# A nanobody against a fungal glutaredoxin

A tyrosine sits immediately ahead of the CPYC active-site motif of this target, a glutaredoxin from Pezizomycotina. The nanobody followed here was modelled against that tyrosine and the surrounding loops and helices.

Target sequence: MSAAKTKAQSIIDENPVAVFSKSYCPYCKATKQLLSDAGAKYYTIELDQVDDGADIQAALREINGQSSVPNIYINKKHIGGNSDLQAKKGDLASLLKEAGAV

Starting nanobody: QVQLQESGGGLVQAGGSLRLSCAASGSTGIIYARDWDRQAPGKQRELVATIASDGTIRYADSVKGRFTISRDNAKNTVYLQMNSLKPEDTAVYYCNADVAIDGNGLRLYWGQGTQVTVSS

Predicted starting complex, target first:
């Protein structure tokens, strides 16, 4: 397992909510806003601001098939991107409670 | 689909300069950022420079003051001016672009890479 894949998996396993993000991405900002509005405690890593960000993004493609950002996990389960999370807005409070993120 | 074509790599003596170009074509989506990354043999790929659509620029600490990223929006091209080159800068340089694919996110597209070799 590559160092980047190990790091990505650790972030997923260690955080109730993990958002793999880029600082300039408006869909990443929308995801963070929805989580913040729901009162969630979430971990975020800005892949454009870390030296291994491209490798982490490639590793996520290997792990879950998604090469885009935001790449969102709640309770170690892959949610998908921003529109996937927005579609779960009605269930979000329950998902976050189950994850221990509120 | 976005296609990215790097050019301008080659062999240069330490202290010299090169200018890399990356032309983008085939995209109907919005490009939110253009980056240069590099990978030396046996090393992890690392970010070198980024320029976001709003003009925000970031450099890796190892290249600050020596490399300059710029863009020409009319030509859909980004440039990396590399000055004061060192043997440690030897790597394959990749350009990439983050492109909006819908309301879901940004997808990263990569060029094929161009070799930069800095001799001592």
């Amino acid at each position: 397992m590559s160092a980047a894949k190990t790091k990505a998996q650790s972030i997923i396993d260690e955080n109730p909510v993990a958002v793999f993000s880029k600082s300039y991405c408006p869909y990443c900002k929308a995801t963070k806003q929805l989580l913040s509005d729901a009162g969630a405690k979430y971990y975020t890593i800005e892949l454009d601001q870390v030296d291994d960000g491209a490798d982490i993004q490639a590793a996520l493609r290997e792990i879950n098939g998604q090469s885009s950002v935001p790449n969102i996990y709640i309770n170690k389960k892959h949610i998908g991107g921003n529109s996937d999370l927005q579609a779960k807005k009605g269930d979000l409070a329950s998902l976050l409670k189950e994850a221990g993120a509120v | 689909q976005v296609q990215l074509q790097e050019s301008g790599g080659g062999l240069v003596q330490a202290g010299g300069s090169l200018r890399l170009s990356c032309a983008a074509s085939g995209s109907t989506g919005i490009i939110y950022a253009r980056d240069w990354d590099r990978q030396a043999p046996g090393k992890q790929r690392e970010l070198v420079a980024t320029i976001a659509s709003d003009g925000t620029i970031r450099y890796a600490d190892s290249v600050k003051g020596r490399f300059t990223i710029s863009r020409d929006n009319a030509k859909n091209t980004v440039y990396l001016q590399m000055n004061s080159l060192k043997p440690e800068d030897t790597a394959v340089y990749y350009c990439n672009a983050d492109v909006a694919i819908d309301g879901n996110g940004l997808r990263l597209y990569w060029g094929q890479g161009t070799q930069v070799t800095v001799s001592s």

Every structure and outcome below came from computational prediction, with no assay behind it. Numbering is sequential along each chain rather than by an antibody scheme.

At the start, the binder's Y32, A33, A52 and D98 gathered around that tyrosine, Y24, while CDR3 reached across the motif to target S83. Each step changed the template, meaning the best design so far.

## Step 1: D102P+L108Y

Predicted affinity following D102P+L108Y turned out much higher. Binder Y108 kept the leucine's packing on target Q57 and added a backbone hydrogen bond with target S67. P102 lost the aspartate's backbone bond to target Y27, but proline may have stiffened CDR3. Neither change could be credited alone, and both entered the template.

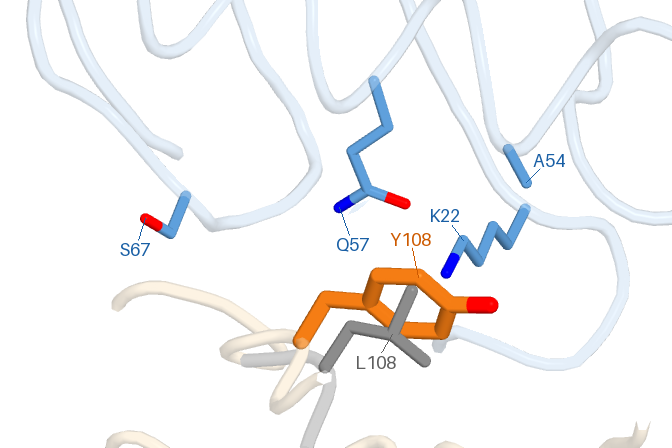
L108Y near target Q57 and S67, with the old side chain gray, the new one orange and target residues blue. Throughout, dashed lines are the polar contacts of just the one model drawn; some don't hold up in repeat predictions, and the text doesn't count them.

## Step 2: D98N+G103L+L106N+Y108E

The D98N+G103L+L106N+Y108E variant was predicted to bind far worse, and no reliable complex emerged. Binder D98 had formed a salt bridge with target K22, and L106 had packed on target Y24, C25 and Y27. Removing that charge and making the leucine polar were both plausible costs. The template stayed.

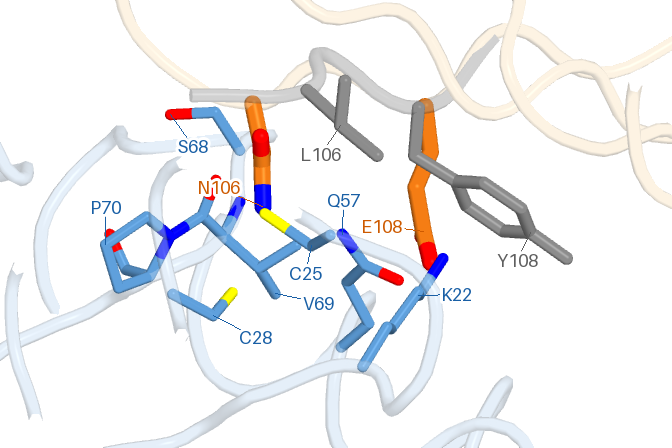
L106N and Y108E, laid onto the template's pose, near target C25, Q57 and V69.

## Step 3: A52L+G103P

The computed verdict on A52L+G103P was beneficial. In CDR2, leucine packed on target Y24, which alanine had by then only grazed. Binder P103 kept the backbone bond to target N82 but, lacking an amide hydrogen, gave up the one with S83. Neighbouring P102 now rested on target Y27. Better cover of these aromatic rings may have outweighed the loss, and this became the template.

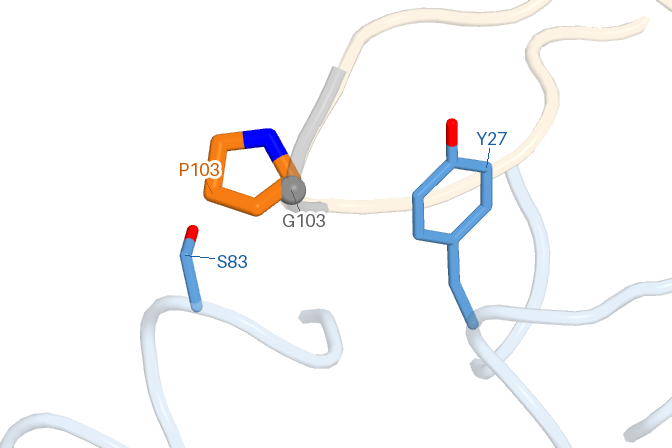
G103P beside target Y27 and S83.

## Step 4: L52I+R107Q

The L52I+R107Q variant's predicted affinity seemed about the same as the template's. Isoleucine packed on target Y24 as leucine had. Glutamine packed on target S67 and hydrogen-bonded to its backbone, where arginine had made little contact. The added contacts brought no evident gain, and neither change was kept.

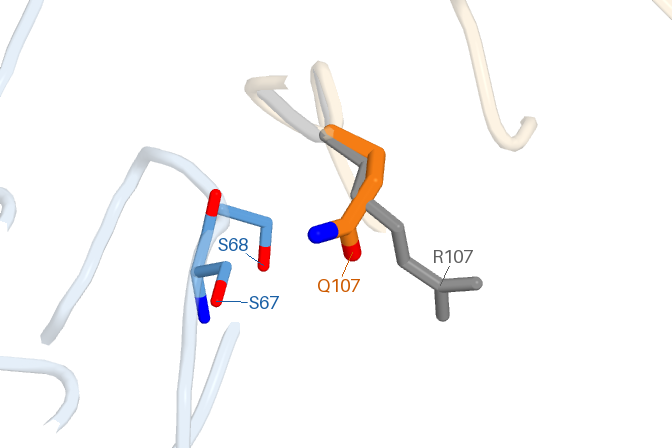
R107Q beside target S67 and S68.

## Step 5: L106W+R107Y

Modelled affinity following L106W+R107Y came out far lower, with no dependable placement of the binder. L106 had nestled against the target's active site, its backbone bonded to target V69, whereas R107 had been peripheral. Tryptophan may have been too large there, though the tyrosine could have contributed.

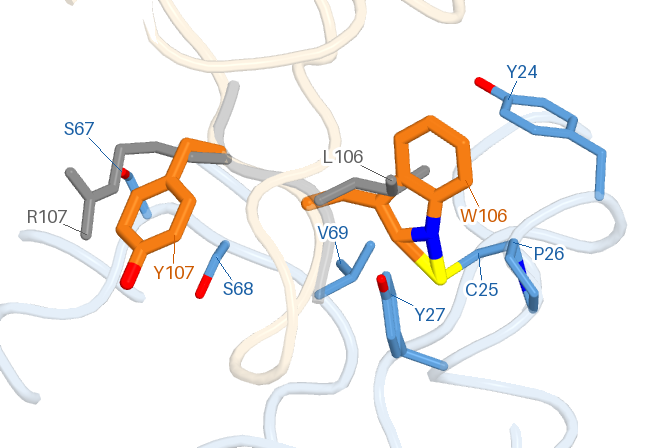
L106W and R107Y near target Y24, C25, Y27 and S67.

## Step 6: Y32H+L106A

The Y32H+L106A variant was expected to bind much worse, and its docking was uncertain. Binder Y32 had packed on target Y24 and P26, close to the patch covered by L106. Both replacements were smaller, and alanine probably left that nonpolar patch underfilled.

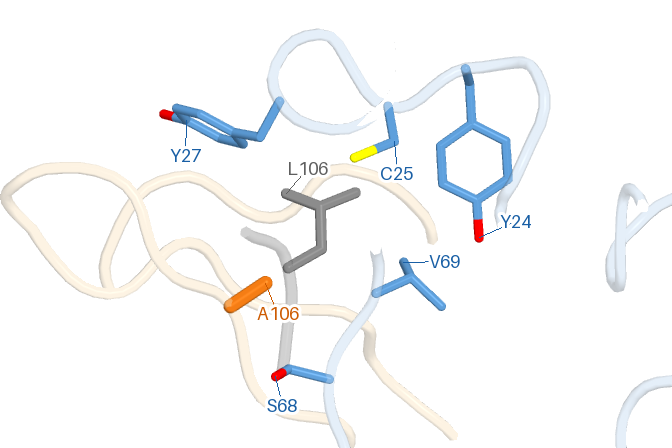
L106A, laid onto the template's pose, near target Y24, C25 and Y27.

## Step 7: A100W+L106D

The prediction judged A100W+L106D strongly detrimental and offered no trustworthy pose. Binder A100 had only brushed target Y27, so there may have been little room for tryptophan. Aspartate put a charge where leucine had packed against the target's rings and cysteine, a likely desolvation cost.

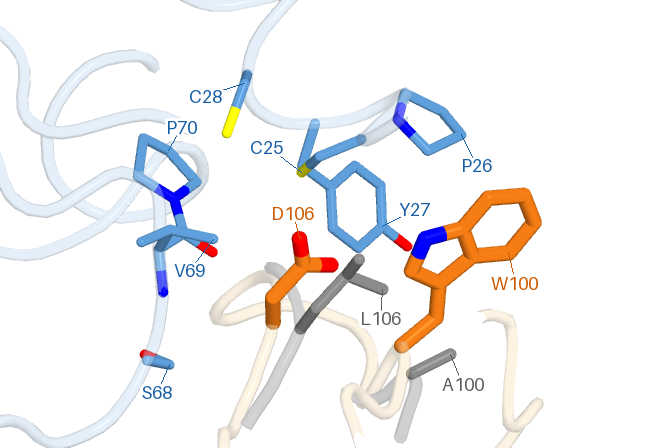
L106D and A100W near target C25, P26 and Y27.

## Step 8: P103D+N104G+G105D+Y108F

Against the template, P103D+N104G+G105D+Y108F appeared far weaker in predicted affinity. Binder N104 had packed on target G81 and S83 and hydrogen-bonded to N82 and S83. Glycine lost nearly all of this, and D105 took over only part. D103 dropped the bond to target N82, while F108 preserved the tyrosine's contacts, suggesting that the damage lay at positions 103 to 105.

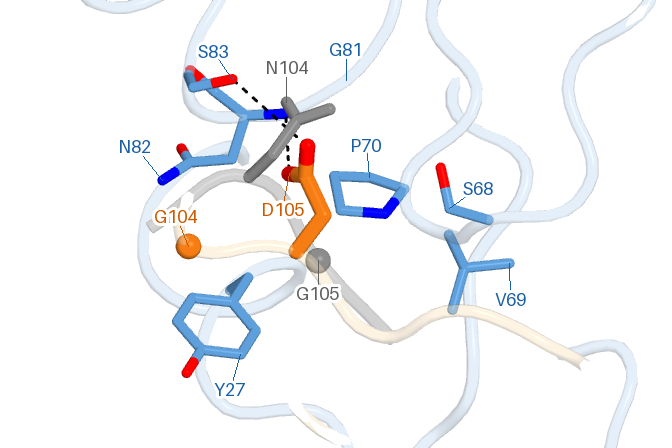
N104G and G105D near target G81, N82 and S83.

## Step 9: A33V+D98F

Computed affinity following A33V+D98F fell sharply, leaving no credible complex. Both original residues had packed on target Y24, and D98 had also hydrogen-bonded to it. Phenylalanine could supply neither that bond nor a charge for target K22, and valine may have added crowding.

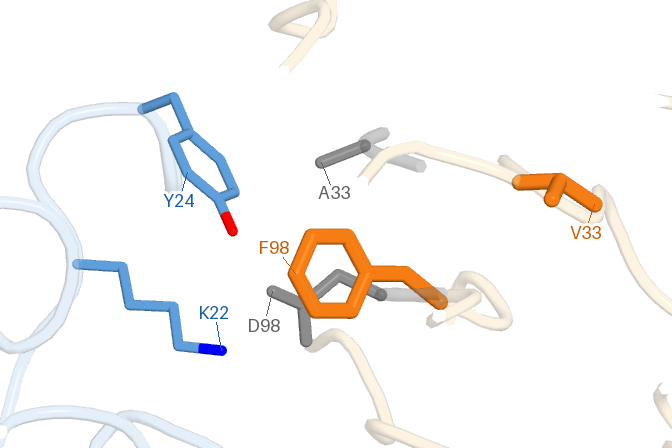
D98F and A33V, laid onto the template's pose, near target K22 and Y24.

## Step 10: P103Q+N104S

The P103Q+N104S variant was predicted to bind worse. Binder Q103 regained a backbone bond with target S83, but S104 kept only its backbone bond with N82, and P102 lost its packing on target Y27. Serine was probably too short to reproduce the asparagine's hydrogen bonds.

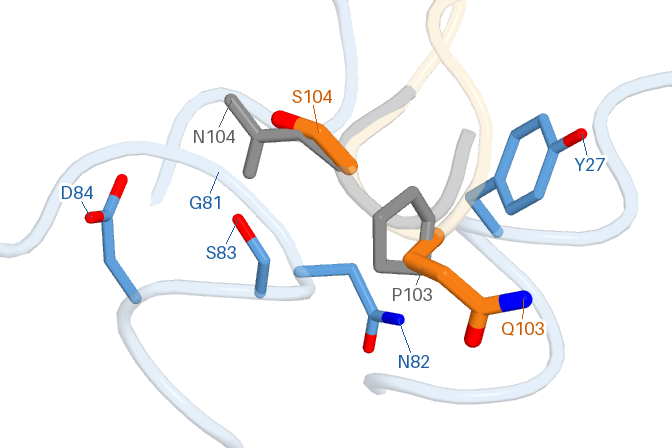
N104S and P103Q near target Y27, N82 and S83.

## Step 11: A33F+L52Y+N104Y+L106Y

For A33F+L52Y+N104Y+L106Y, the modelled verdict was heavily detrimental, with no convincing pose. Binder positions 33, 52 and 106 had all packed on target Y24, and N104 had fitted against target S83. Aromatic rings at all these places probably overfilled the interface.

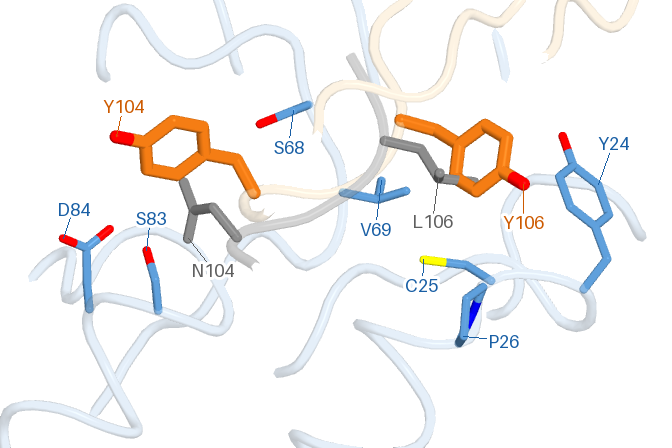
L106Y and N104Y near target Y24, C25 and S83.

## Step 12: Y32V+P102W+N104K+L106I

Predicted affinity for Y32V+P102W+N104K+L106I seemed far below the template's, and the binder could not be placed reliably. Lysine removed the amide that had bonded to target N82 and S83, while the other changes reshaped packing along target Y24 to Y27. Isoleucine's own effect could not be separated.

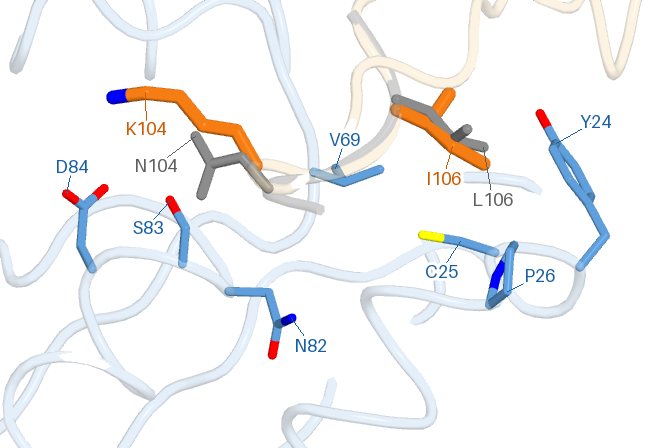
N104K and L106I near target C25, V69, N82 and S83.

## Step 13: G29S+I30L+Y32R+R107L

Expected affinity following G29S+I30L+Y32R+R107L turned out higher. Binder L107 packed on target S67 and S68, which arginine had scarcely reached, and framework W110 gained packing on target Q57. Positions 29 and 30 made no lasting contact before or after, and R32 gave up the tyrosine's packing on target Y24 and P26. L107 was the likeliest contributor, though not tested alone. All four changes joined the template.

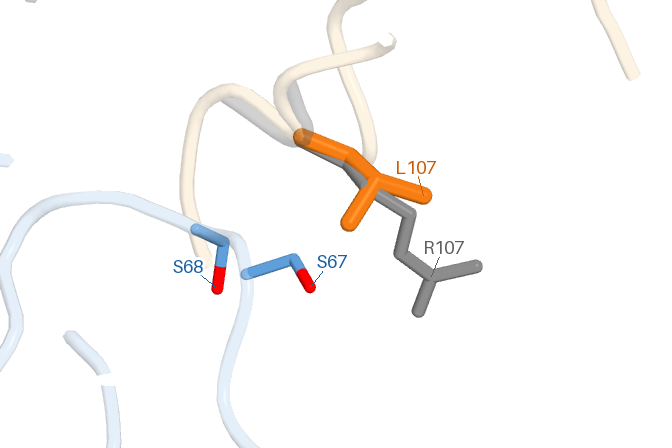
R107L beside target S67 and S68.

## Step 14: P103N+Y108L

The P103N+Y108L variant bound far worse in the prediction. Leucine still packed on target Q57, but the backbone bond with S67 vanished, reversing what happened in step 1. An aromatic side chain may help hold this backbone in place. Binder N103 added a backbone bond with target S83, yet P102 lost its packing on Y27, so either change could have mattered.

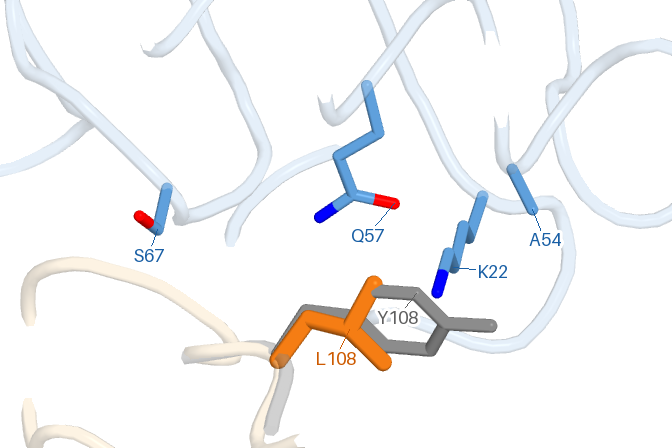
Y108L near target Q57 and S67.

## Step 15: P102G+P103R

The computed verdict on P102G+P103R was detrimental. Binder G102 traded packing on target Y27 for a backbone bond, R103 packed on that ring instead, and N104 lost its side-chain bond to target S83. With so much contact preserved, the cost may have come from a looser loop without its prolines.

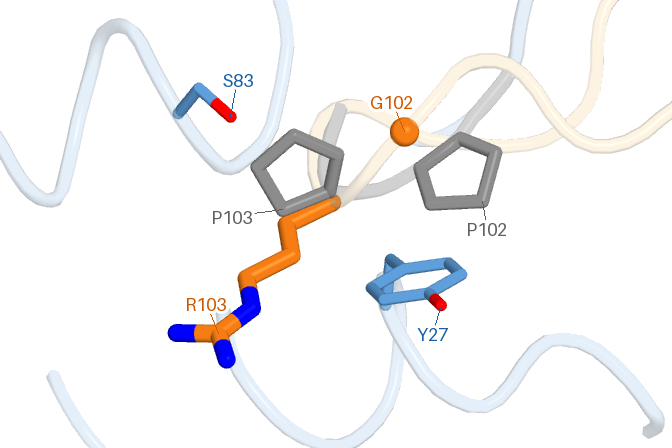
P103R and P102G near target Y27 and S83.

## Step 16: D98K+P103E

Modelled affinity for D98K+P103E appeared much lower than the template's, with no settled pose. Lysine put a positive charge where aspartate had paired with target K22, making repulsion likely. Glutamate also removed a proline whose backbone had bonded to target N82.

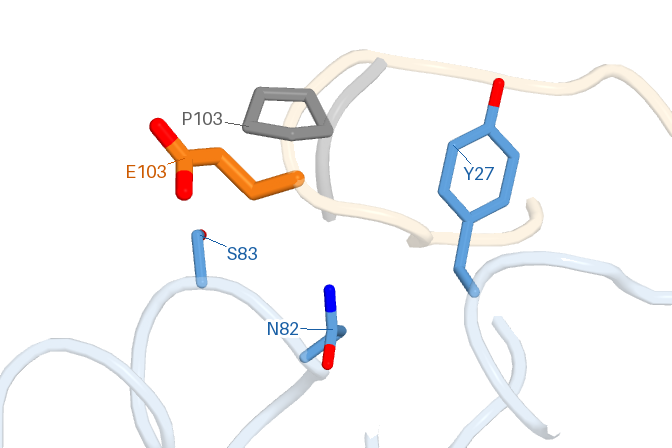
P103E, laid onto the template's pose, near target Y27, N82 and S83.

## Step 17: D98I+P102W

Predicted affinity following D98I+P102W was far lower, and the complex was again uncertain. Isoleucine could not replace the aspartate's polar bonds to target K22 and Y24. Tryptophan added bulk where proline had rested on target Y27, and either change might have disrupted the fit.

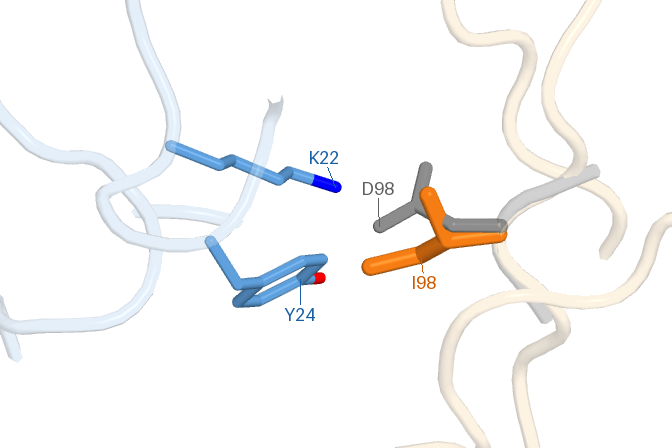
D98I, laid onto the template's pose, near target K22 and Y24.

## Step 18: L52K+N104E+G105R+Y108W

The L52K+N104E+G105R+Y108W variant was expected to bind much worse and lacked a reliable pose. Charges replaced the binder's leucine on target Y24, its asparagine at N82 and S83, and a glycine that had skimmed V69 and P70. Position 108 grew as well, so no single cause could be assigned.

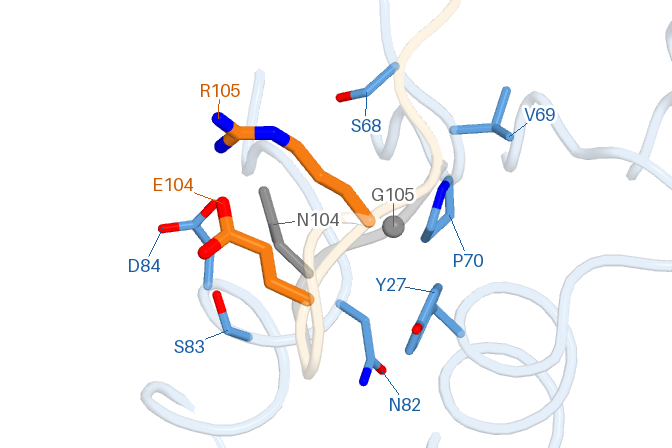
N104E and G105R near target V69, P70, N82 and S83.

## What this target wants from a binder

The best design came from step 13 and carried G29S+I30L+Y32R+A52L+D102P+G103P+R107L+L108Y. It had a confidently modelled interface and was predicted to bind far better than the start.

Final nanobody: QVQLQESGGGLVQAGGSLRLSCAASGSTSLIRARDWDRQAPGKQRELVATILSDGTIRYADSVKGRFTISRDNAKNTVYLQMNSLKPEDTAVYYCNADVAIPPNGLLYYWGQGTQVTVSS

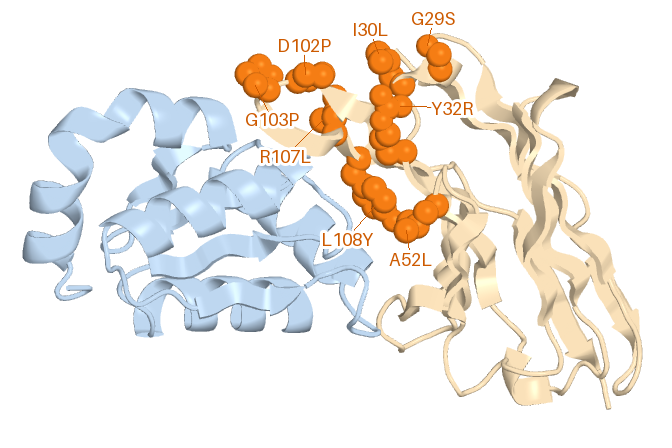
The final complex, with the target pale blue, the binder pale orange and side chains that differ from the start as orange spheres.

The predictions favored keeping three CDR3 residues: D98 to pair with target K22 and bond to Y24, N104 to hydrogen-bond with target N82 and S83, and L106 to cover target Y24, C25 and Y27. Every variant that replaced one fared worse, although each also carried other changes.

Around these, they favored prolines at binder positions 102 and 103 near target Y27, tyrosine at 108 against Q57, leucine at 107 on S67 and S68, and leucine or perhaps isoleucine at 52 on Y24. The tyrosine at binder position 32 appeared dispensable.

They argued against removing the negative charge at 98, putting polar, tiny or aromatic side chains at 106, and adding bulk at 33 or 104. Extra hydrogen bonds did not by themselves signal a better design.